# Design review: a nanobody against an Isoptericola chaperone

The starting design was a 112-residue nanobody (VHH) that sat against a largely hydrophobic surface, using all three CDRs and part of its framework. Its target was T3SS (YopN, CesT) and YbjN peptide-binding chaperone 1 from Isoptericola sp. b441. All structures and outcomes here were predicted by computation, and none was measured.

Target sequence: MNDDPRETTMGQTHDERSQAAVPRPRRTATWQELESDLAGFPVQTGRPGDRLCDEVPADVANPPSPEPEPPLAIMPADRDALARLVHDVVREQTGTDPTIDDDGDIALTHLSQPVWVRARHDQPAVEIFARIAHDVYSRRQAAVEIGLLNRDRTWVRWVLRDRAVWQQLTLPGAPFAPAVLTAMLTVFMETIDETRDDLTLRLGATVA

Starting design: EVQLVESGGGLVQAGGSLRLSCVASGISIDKHYLAWYRQPPGNERDWVATIVMDYIFYADSVKGRFTVSRDNAKNTLYLQMNSLEPEDTATYYCWDFQEDIWGQGTLVTVSS

A model of the two together, with the target as the first chain:
């Protein structure tokens, strides 16, 4: 019988796994760690506009029509440069100048609720976030429901904060890839459509 | 627990090739932002390449010479390095952005 699940437990040798632990780098690069060689110049990496260097994998599909081309990835010189790049992507995706709120975050509306986008100040990262539910009665029930969502979803995470459930998505900002932010905004908004009302009902909470 | 383990480094002559592997556990690599970085001796980490969803991005210094791929069945990320130059000498790391976890690194030395 060659379908024994125990082969996975026996497929790795203990000697190979017993190598001495090596300290890992603890954190994503900070803005200070980036500043040494990339001040403000775009990185021309992968995926340029005409596909000579960045083929769409042939096995995925015939390529769609070429899109207008900023550089495929850009190393921002600092947080403010990242914030401007993010603003440009949101403006292009929505077709209007996005509103900047009092905290300096880009404010969007989806499904009759606010959604925010920001460049982080502590590390080169972009966050998309929204309050999904508030007035959560049972913190224990919320932790269970959030745990199930966080187990089953990849890009989006949920956290409970002060009896409110927040939906968050964080992506790297160095390099910053406009196409990735575009895709992740879509994923974030669709996740609200798929999960918000059911989660809020299950928790007996107030939507948004 | 999430772990990343690099392997495949070694000594190679200029113009040669190596393939690095990064075996992941505790995550599905097709669902994460993964990157290769390298740290030359005595220098800071340099970004090499990123893979997320169907997008792959390369640093200008390696474009055309290095190729990232992944094998979801083996949960392994690869870095194929061709036309190696002495300036490619570094410890190579794979990195998961969401977990903020680095592997232990694998040393690549390119001799003249």

Numbering is sequential along each chain and follows no antibody scheme.

In CDR2, the binder's Val52, Met53, Tyr55 and Phe57 covered a patch that included the target's Trp155, Ala179, Val180 and Met184. The binder's Tyr33 (CDR1) and Phe97 (CDR3) met target Pro172, while its Asp100 hydrogen-bonded to target Thr28. Framework residue Trp47 rested on the target's Met75 and Pro175.

## Round 1

Modeling suggested that, upon p.Tyr33His, p.Tyr55Met and p.Gln98Ala, the binder lost much of its starting affinity. In a shifted pose, residue 33 left target Pro172 for Trp155 and Leu171. Met55 kept target Val180 but traded Ala179 for Pro71, and residue 98 stayed marginal. A more polar ring at 33 and the missing ring at 55 may have suited this greasy surface poorly.

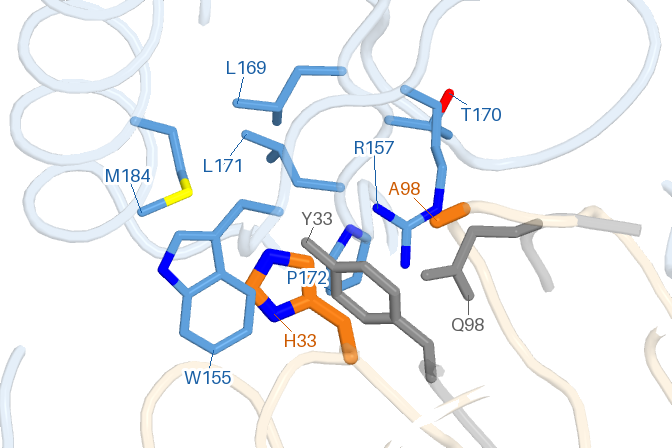
The mutations p.Tyr33His and p.Gln98Ala near target Trp155, Arg157 and Leu171, with old side chains gray, new ones orange and target residues blue. Each close-up shows one of several predicted models, with close polar atoms joined by dashes; only those that persist from model to model count as bonds in the text.

## Round 2

The predicted outcome of p.Ala59Leu and p.Phe97Met was a much less stable complex than the start. Leu59 brushed the target's Leu38 and Phe41, where alanine had made no steady contact. Met97 kept phenylalanine's partners, target Thr170, Leu171 and Pro172. A flexible chain may have covered them less well than a flat ring, although the pose also moved and neither mutation was tested alone.

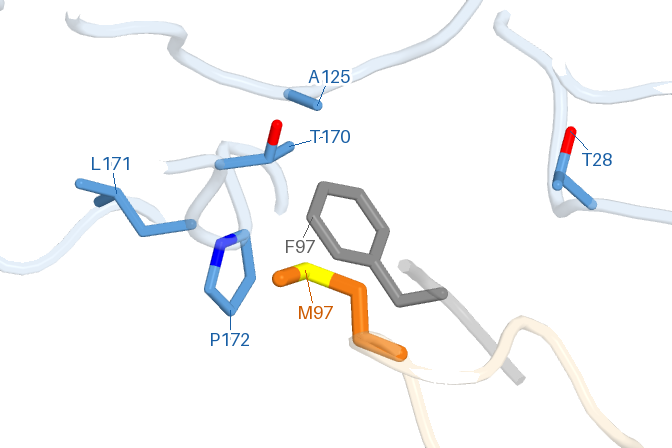
The mutation p.Phe97Met beside target Thr170, Leu171 and Pro172.

## Round 3

The binder received p.Asp54Asn, p.Ile56Gln and p.Asp100Leu, and predicted binding declined steeply. No reliable pose emerged. Binder residues 54 and 56 had only grazed the target, whereas Asp100 had hydrogen-bonded to target Thr28. Leucine's side chain cannot form such bonds, which was one possible cost. The start remained the running best.

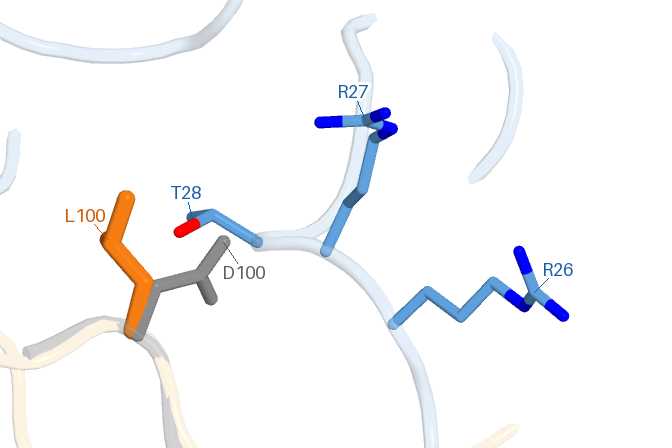
The mutation p.Asp100Leu, laid onto the earlier pose, near target Arg26, Arg27 and Thr28.

## Round 4

Modeling suggested that, upon p.Ile56Glu and p.Tyr58Gln, the binder gained affinity. The old side chains had skimmed the target between Val43 and Arg47, and the new ones made no steady contact. The pose shifted, and binder Phe57 lost target Val180. Polar residues generally suit exposed positions, but the contacts did not explain the gain. This variant became the running best.

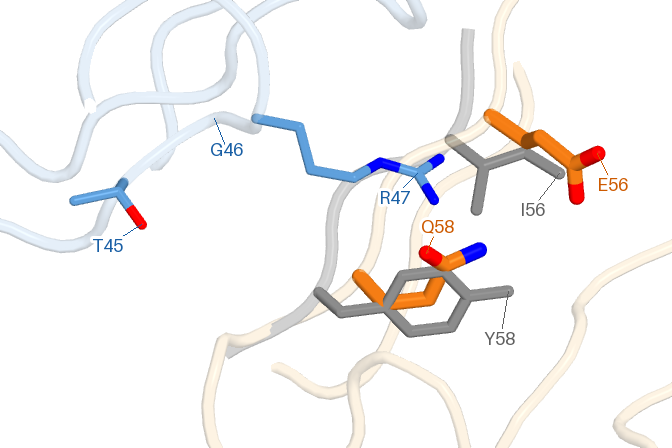
The mutations p.Ile56Glu and p.Tyr58Gln with target Thr45, Gly46 and Arg47.

## Round 5

The computed outcome of p.Tyr55Ser, p.Gln98Ile and p.Glu99Thr was strong destabilization, and the variant could not be placed with confidence. In the running best, Tyr55 had lain on target Ala179 and Val180, and Gln98 on target Trp155, while Glu99 had no steady partner. Serine was plausibly too small and polar to cover that helical patch, though the other mutations may have contributed.

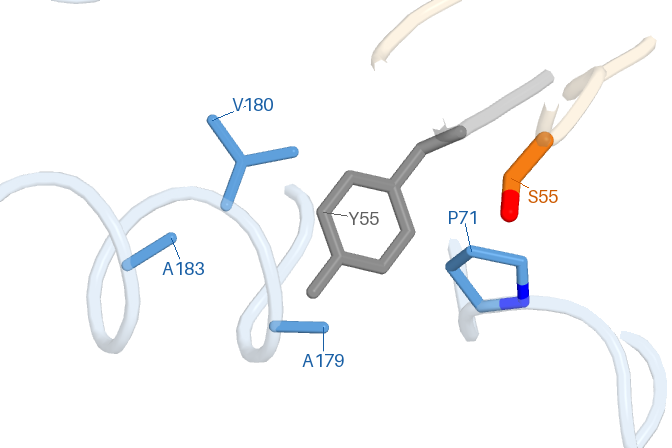
The mutation p.Tyr55Ser, laid onto the earlier pose, with target Pro71, Ala179, Val180 and Ala183.

## Round 6

The binder was changed by p.His32Trp and p.Phe97Trp, and expected binding fell far below the running best. Its His32 had lightly touched target Thr154 and Trp155, and its Phe97 had fitted against target Thr170 through Pro172. The bulky indoles may have crowded this area, but there was no trustworthy pose to confirm it.

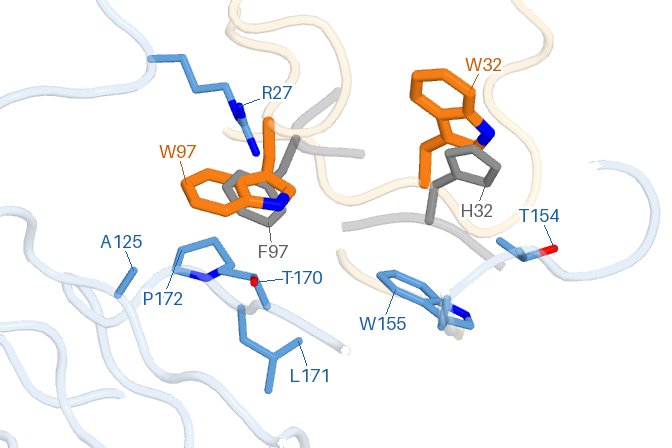
The mutations p.His32Trp and p.Phe97Trp with target Thr154, Trp155, Thr170 and Pro172.

## Round 7

With p.Tyr55Ser and p.Asp100Tyr, modeling suggested a large loss of affinity. The variant's placement was uncertain. It lacked the ring that had covered target Ala179 and Val180, and carried a larger, neutral residue where aspartate had met target Arg27. Losing either the hydrophobic cover or a favorable charge could have mattered.

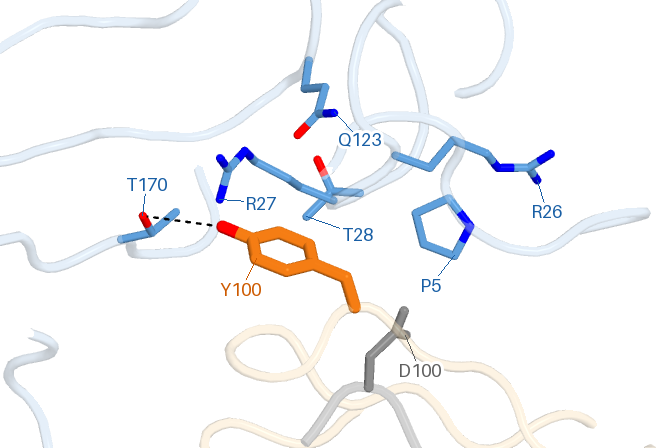
The mutation p.Asp100Tyr with target Arg26, Arg27 and Thr28.

## Round 8

The predicted outcome of p.Phe57Leu and p.Gln58Tyr was a more stable complex. Binder residue 57 kept target Ala177 and exchanged Ala73 for Leu72, while the restored Tyr58, like glutamine, found no steady partner. As the pose moved, binder Glu44 left target Asp37. A better fit for leucine or relief between like charges might have helped. Both mutations joined Glu56 in the running best.

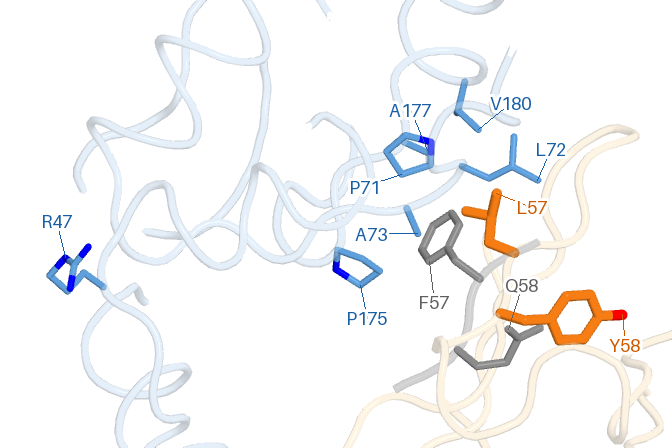
The mutations p.Phe57Leu and p.Gln58Tyr near target Leu72, Ala73 and Ala177.

## Round 9

The binder received p.Tyr33Gly and p.Tyr55Ile, and predicted binding declined. Gly33 gave up target Pro172 and only grazed Trp155. Ile55 kept target Ala179 and Val180 and reached Pro71, but both it and binder Met53 lost target Ala183. Removing the ring at 33 probably left the interface underfilled, although its effect was not isolated.

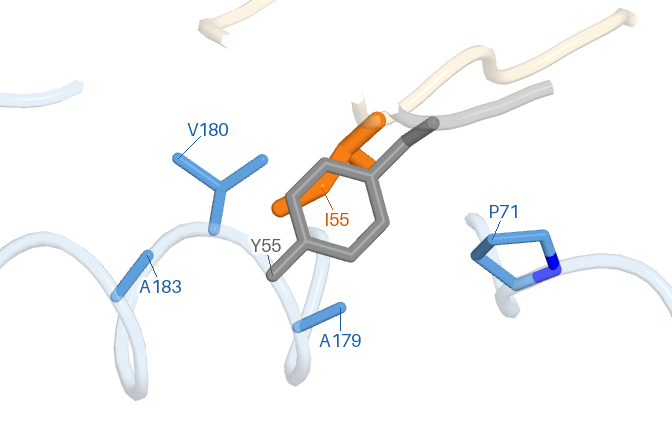
The mutation p.Tyr55Ile with target Pro71, Ala179, Val180 and Ala183.

## Round 10

Modeling suggested that, upon p.Phe97Gln and p.Gln98Leu, the binder lost a great deal of affinity. No dependable pose was found. Its Gln98 had been peripheral, so the likelier cause was placing a polar amide where Phe97 had covered the target's Thr170, Leu171 and Pro172.

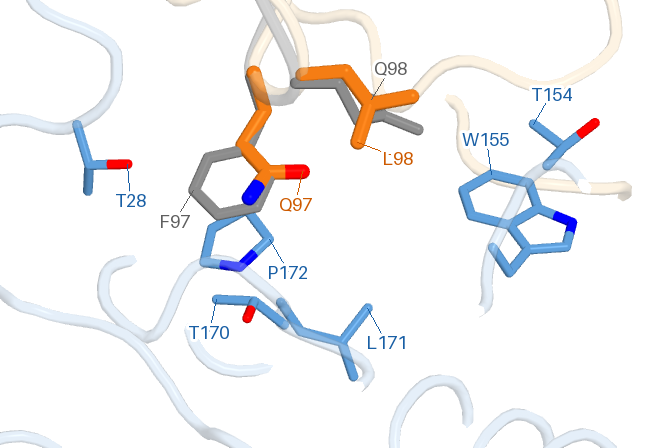
The mutations p.Phe97Gln and p.Gln98Leu, laid onto the earlier pose, with target Trp155, Thr170, Leu171 and Pro172.

## Round 11

The computed outcome of p.Tyr33Phe, p.Gln98Tyr and p.Asp100Gln was stabilization of the complex. Binder Tyr33 had rested only on target Pro172, but in the shifted pose Phe33 also reached the target's Trp155, Leu171, Val180 and Met184. Shedding the hydroxyl plausibly let the ring settle among these nonpolar side chains.

Binder residue 98 went from brushing target Trp155 to lying against it, Val22 and Pro23, and it hydrogen-bonded to the backbone of target Thr170. Gln100 gave up aspartate's hydrogen bonds to the backbone of target Arg27 and Thr28. All three mutations entered the running best, with their separate contributions unresolved.

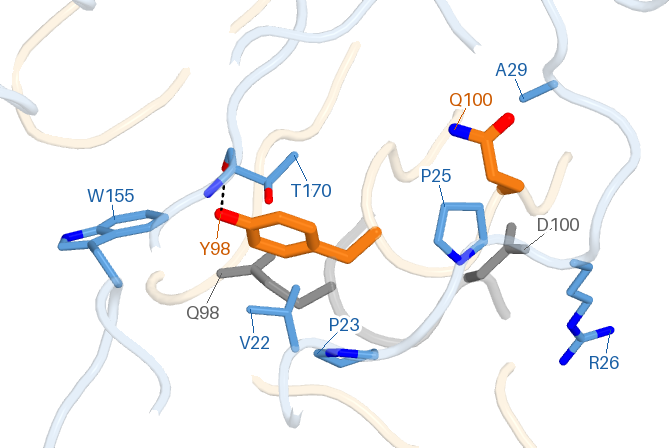
The mutations p.Gln98Tyr and p.Asp100Gln with target Val22, Pro23, Arg26, Trp155 and Thr170.

## Round 12

The binder was changed by p.Phe33Leu, p.Leu57Met and p.Tyr58Phe, and predicted binding dropped sharply. Leu33 retained only target Pro172. Met57 traded target Pro71 for Leu72 and Val180, and Phe58 lost tyrosine's contact with target Pro70. Leucine seemed too small to span the cluster around position 33, though the CDR2 mutations could also have been costly.

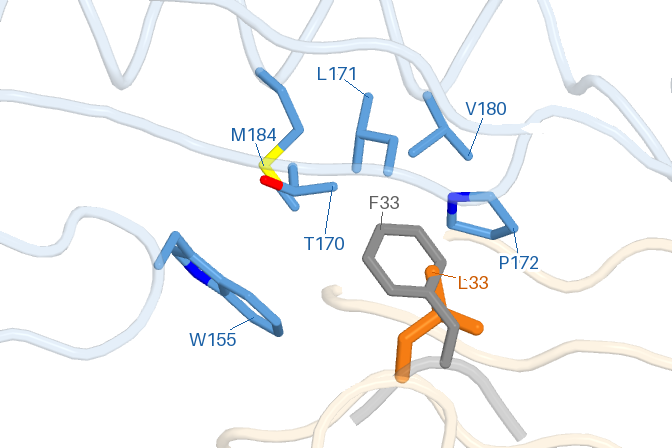
The mutation p.Phe33Leu with target Trp155, Leu171, Pro172, Val180 and Met184.

## Round 13

Upon p.Tyr55Ser and p.Gln100Leu, the binder's modeled affinity fell far below the running best. Its Tyr55 had spanned target Pro71, Ala179, Val180 and Ala183, whereas serine scarcely reached Val180. Leu100 lost only glancing contacts, which pointed to the uncovered helix as the likelier cause.

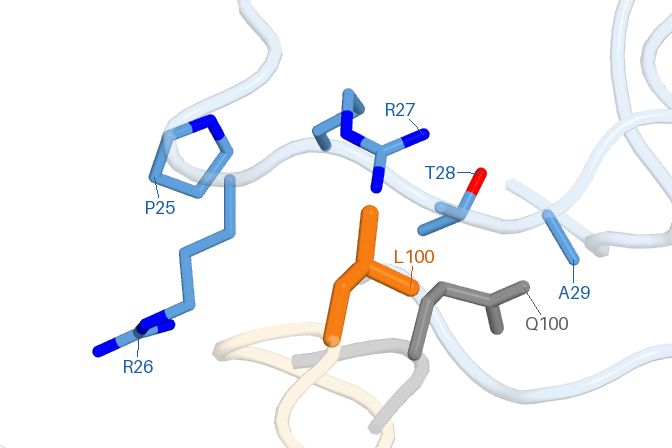
The mutation p.Gln100Leu beside the target loop from Pro25 to Ala29.

## Round 14

The predicted outcome of p.Phe33Met, p.Glu56Trp and p.Phe97Tyr was severe destabilization, with no convincing pose. Both binder rings that had met target Leu171 and Pro172 were altered, one becoming a flexible chain and the other gaining a hydroxyl that may have been hard to bury. Tryptophan also added bulk where Glu56 had skimmed target Pro70 and Pro71. These effects could not be separated.

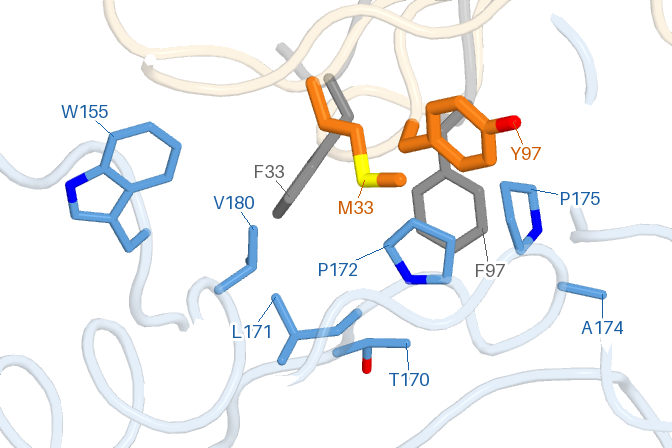
The mutations p.Phe33Met and p.Phe97Tyr with target Trp155, Leu171, Pro172 and Val180.

## Round 15

The binder received p.Leu57Phe and p.Ile101Asp, and expected binding declined. Phe57 kept target Pro71 and Ala177 and added Leu72, Ala73 and Val180, but binder Tyr55 slipped off target Ala183. Asp101 lost isoleucine's faint contact with target Arg26. Despite its wider reach, the ring may have displaced CDR2, or the new charge may have unsettled CDR3.

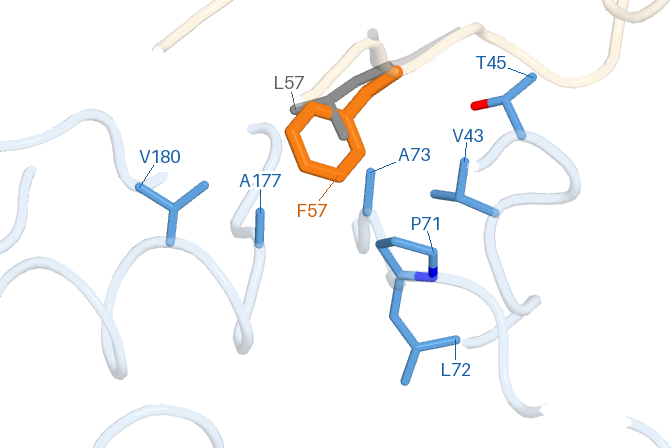
The mutation p.Leu57Phe, with the old binder laid onto the new pose, near target Pro71, Leu72, Ala73, Ala177 and Val180.

## Round 16

Modeling suggested that, upon p.Ile29Val, p.Tyr55Phe and p.Tyr98Gln, the binder retained about the same affinity. Its residue 29 stayed off the interface, and Phe55 kept all of tyrosine's partners, so that hydroxyl appeared dispensable. Gln98 lost target Val22, Pro23 and the Thr170 hydrogen bond, and merely brushed Trp155. Unless the other mutations compensated, Tyr98 mattered less than its contacts implied. The running best was unchanged.

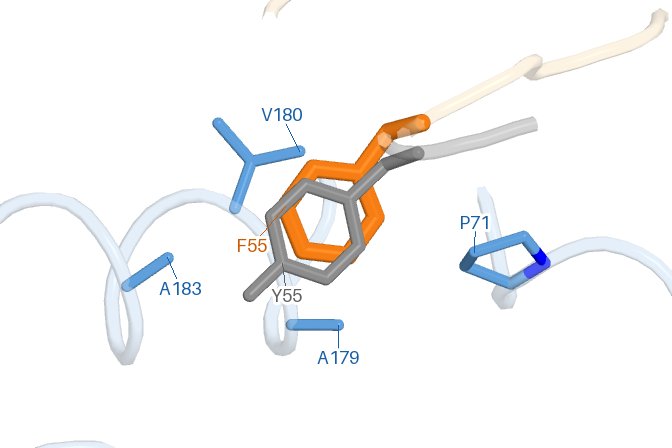
The mutation p.Tyr55Phe with target Pro71, Ala179, Val180 and Ala183.

## The final design

The best design came from round 11 and differed from the start by p.Tyr33Phe, p.Ile56Glu, p.Phe57Leu, p.Gln98Tyr and p.Asp100Gln. It was predicted to bind far better than the start, with a confidently modeled interface.

Final sequence: EVQLVESGGGLVQAGGSLRLSCVASGISIDKHFLAWYRQPPGNERDWVATIVMDYELYADSVKGRFTVSRDNAKNTLYLQMNSLEPEDTATYYCWDFYEQIWGQGTLVTVSS

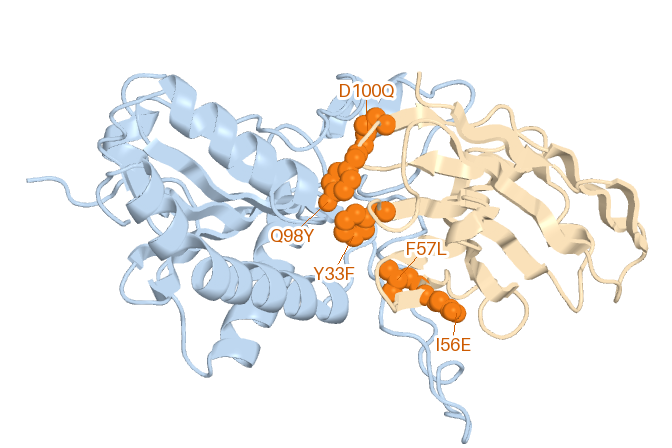
The whole final complex, with the target pale blue, the binder pale orange and side chains that differ from the start as orange spheres.

## What this target wants from a binder

The predictions favored hydrophobic cover over the target's Trp155, its Thr170 to Pro172 segment and its helix from Ala179 to Met184. Binder positions 33, 55 and 97 appeared to carry that interface, with phenylalanine preferred at 33 and 97, and tyrosine or phenylalanine at 55. The binder's Trp47, Val52 and Met53 supported them but were never varied.

At the binder's edges, the favored design had glutamate at 56, leucine at 57 and tyrosine at 58. Position 98 seemed to accept tyrosine or glutamine, and the hydrogen bonds at 100 were not essential.

The predictions disfavored variants with serine at 55, with histidine, glycine, leucine or methionine at 33, or with methionine, glutamine, tyrosine or tryptophan at 97. Because mutations always came in groups, these preferences remained inferences, but together they favored close-fitting aromatic rings at the center over added bulk or polarity.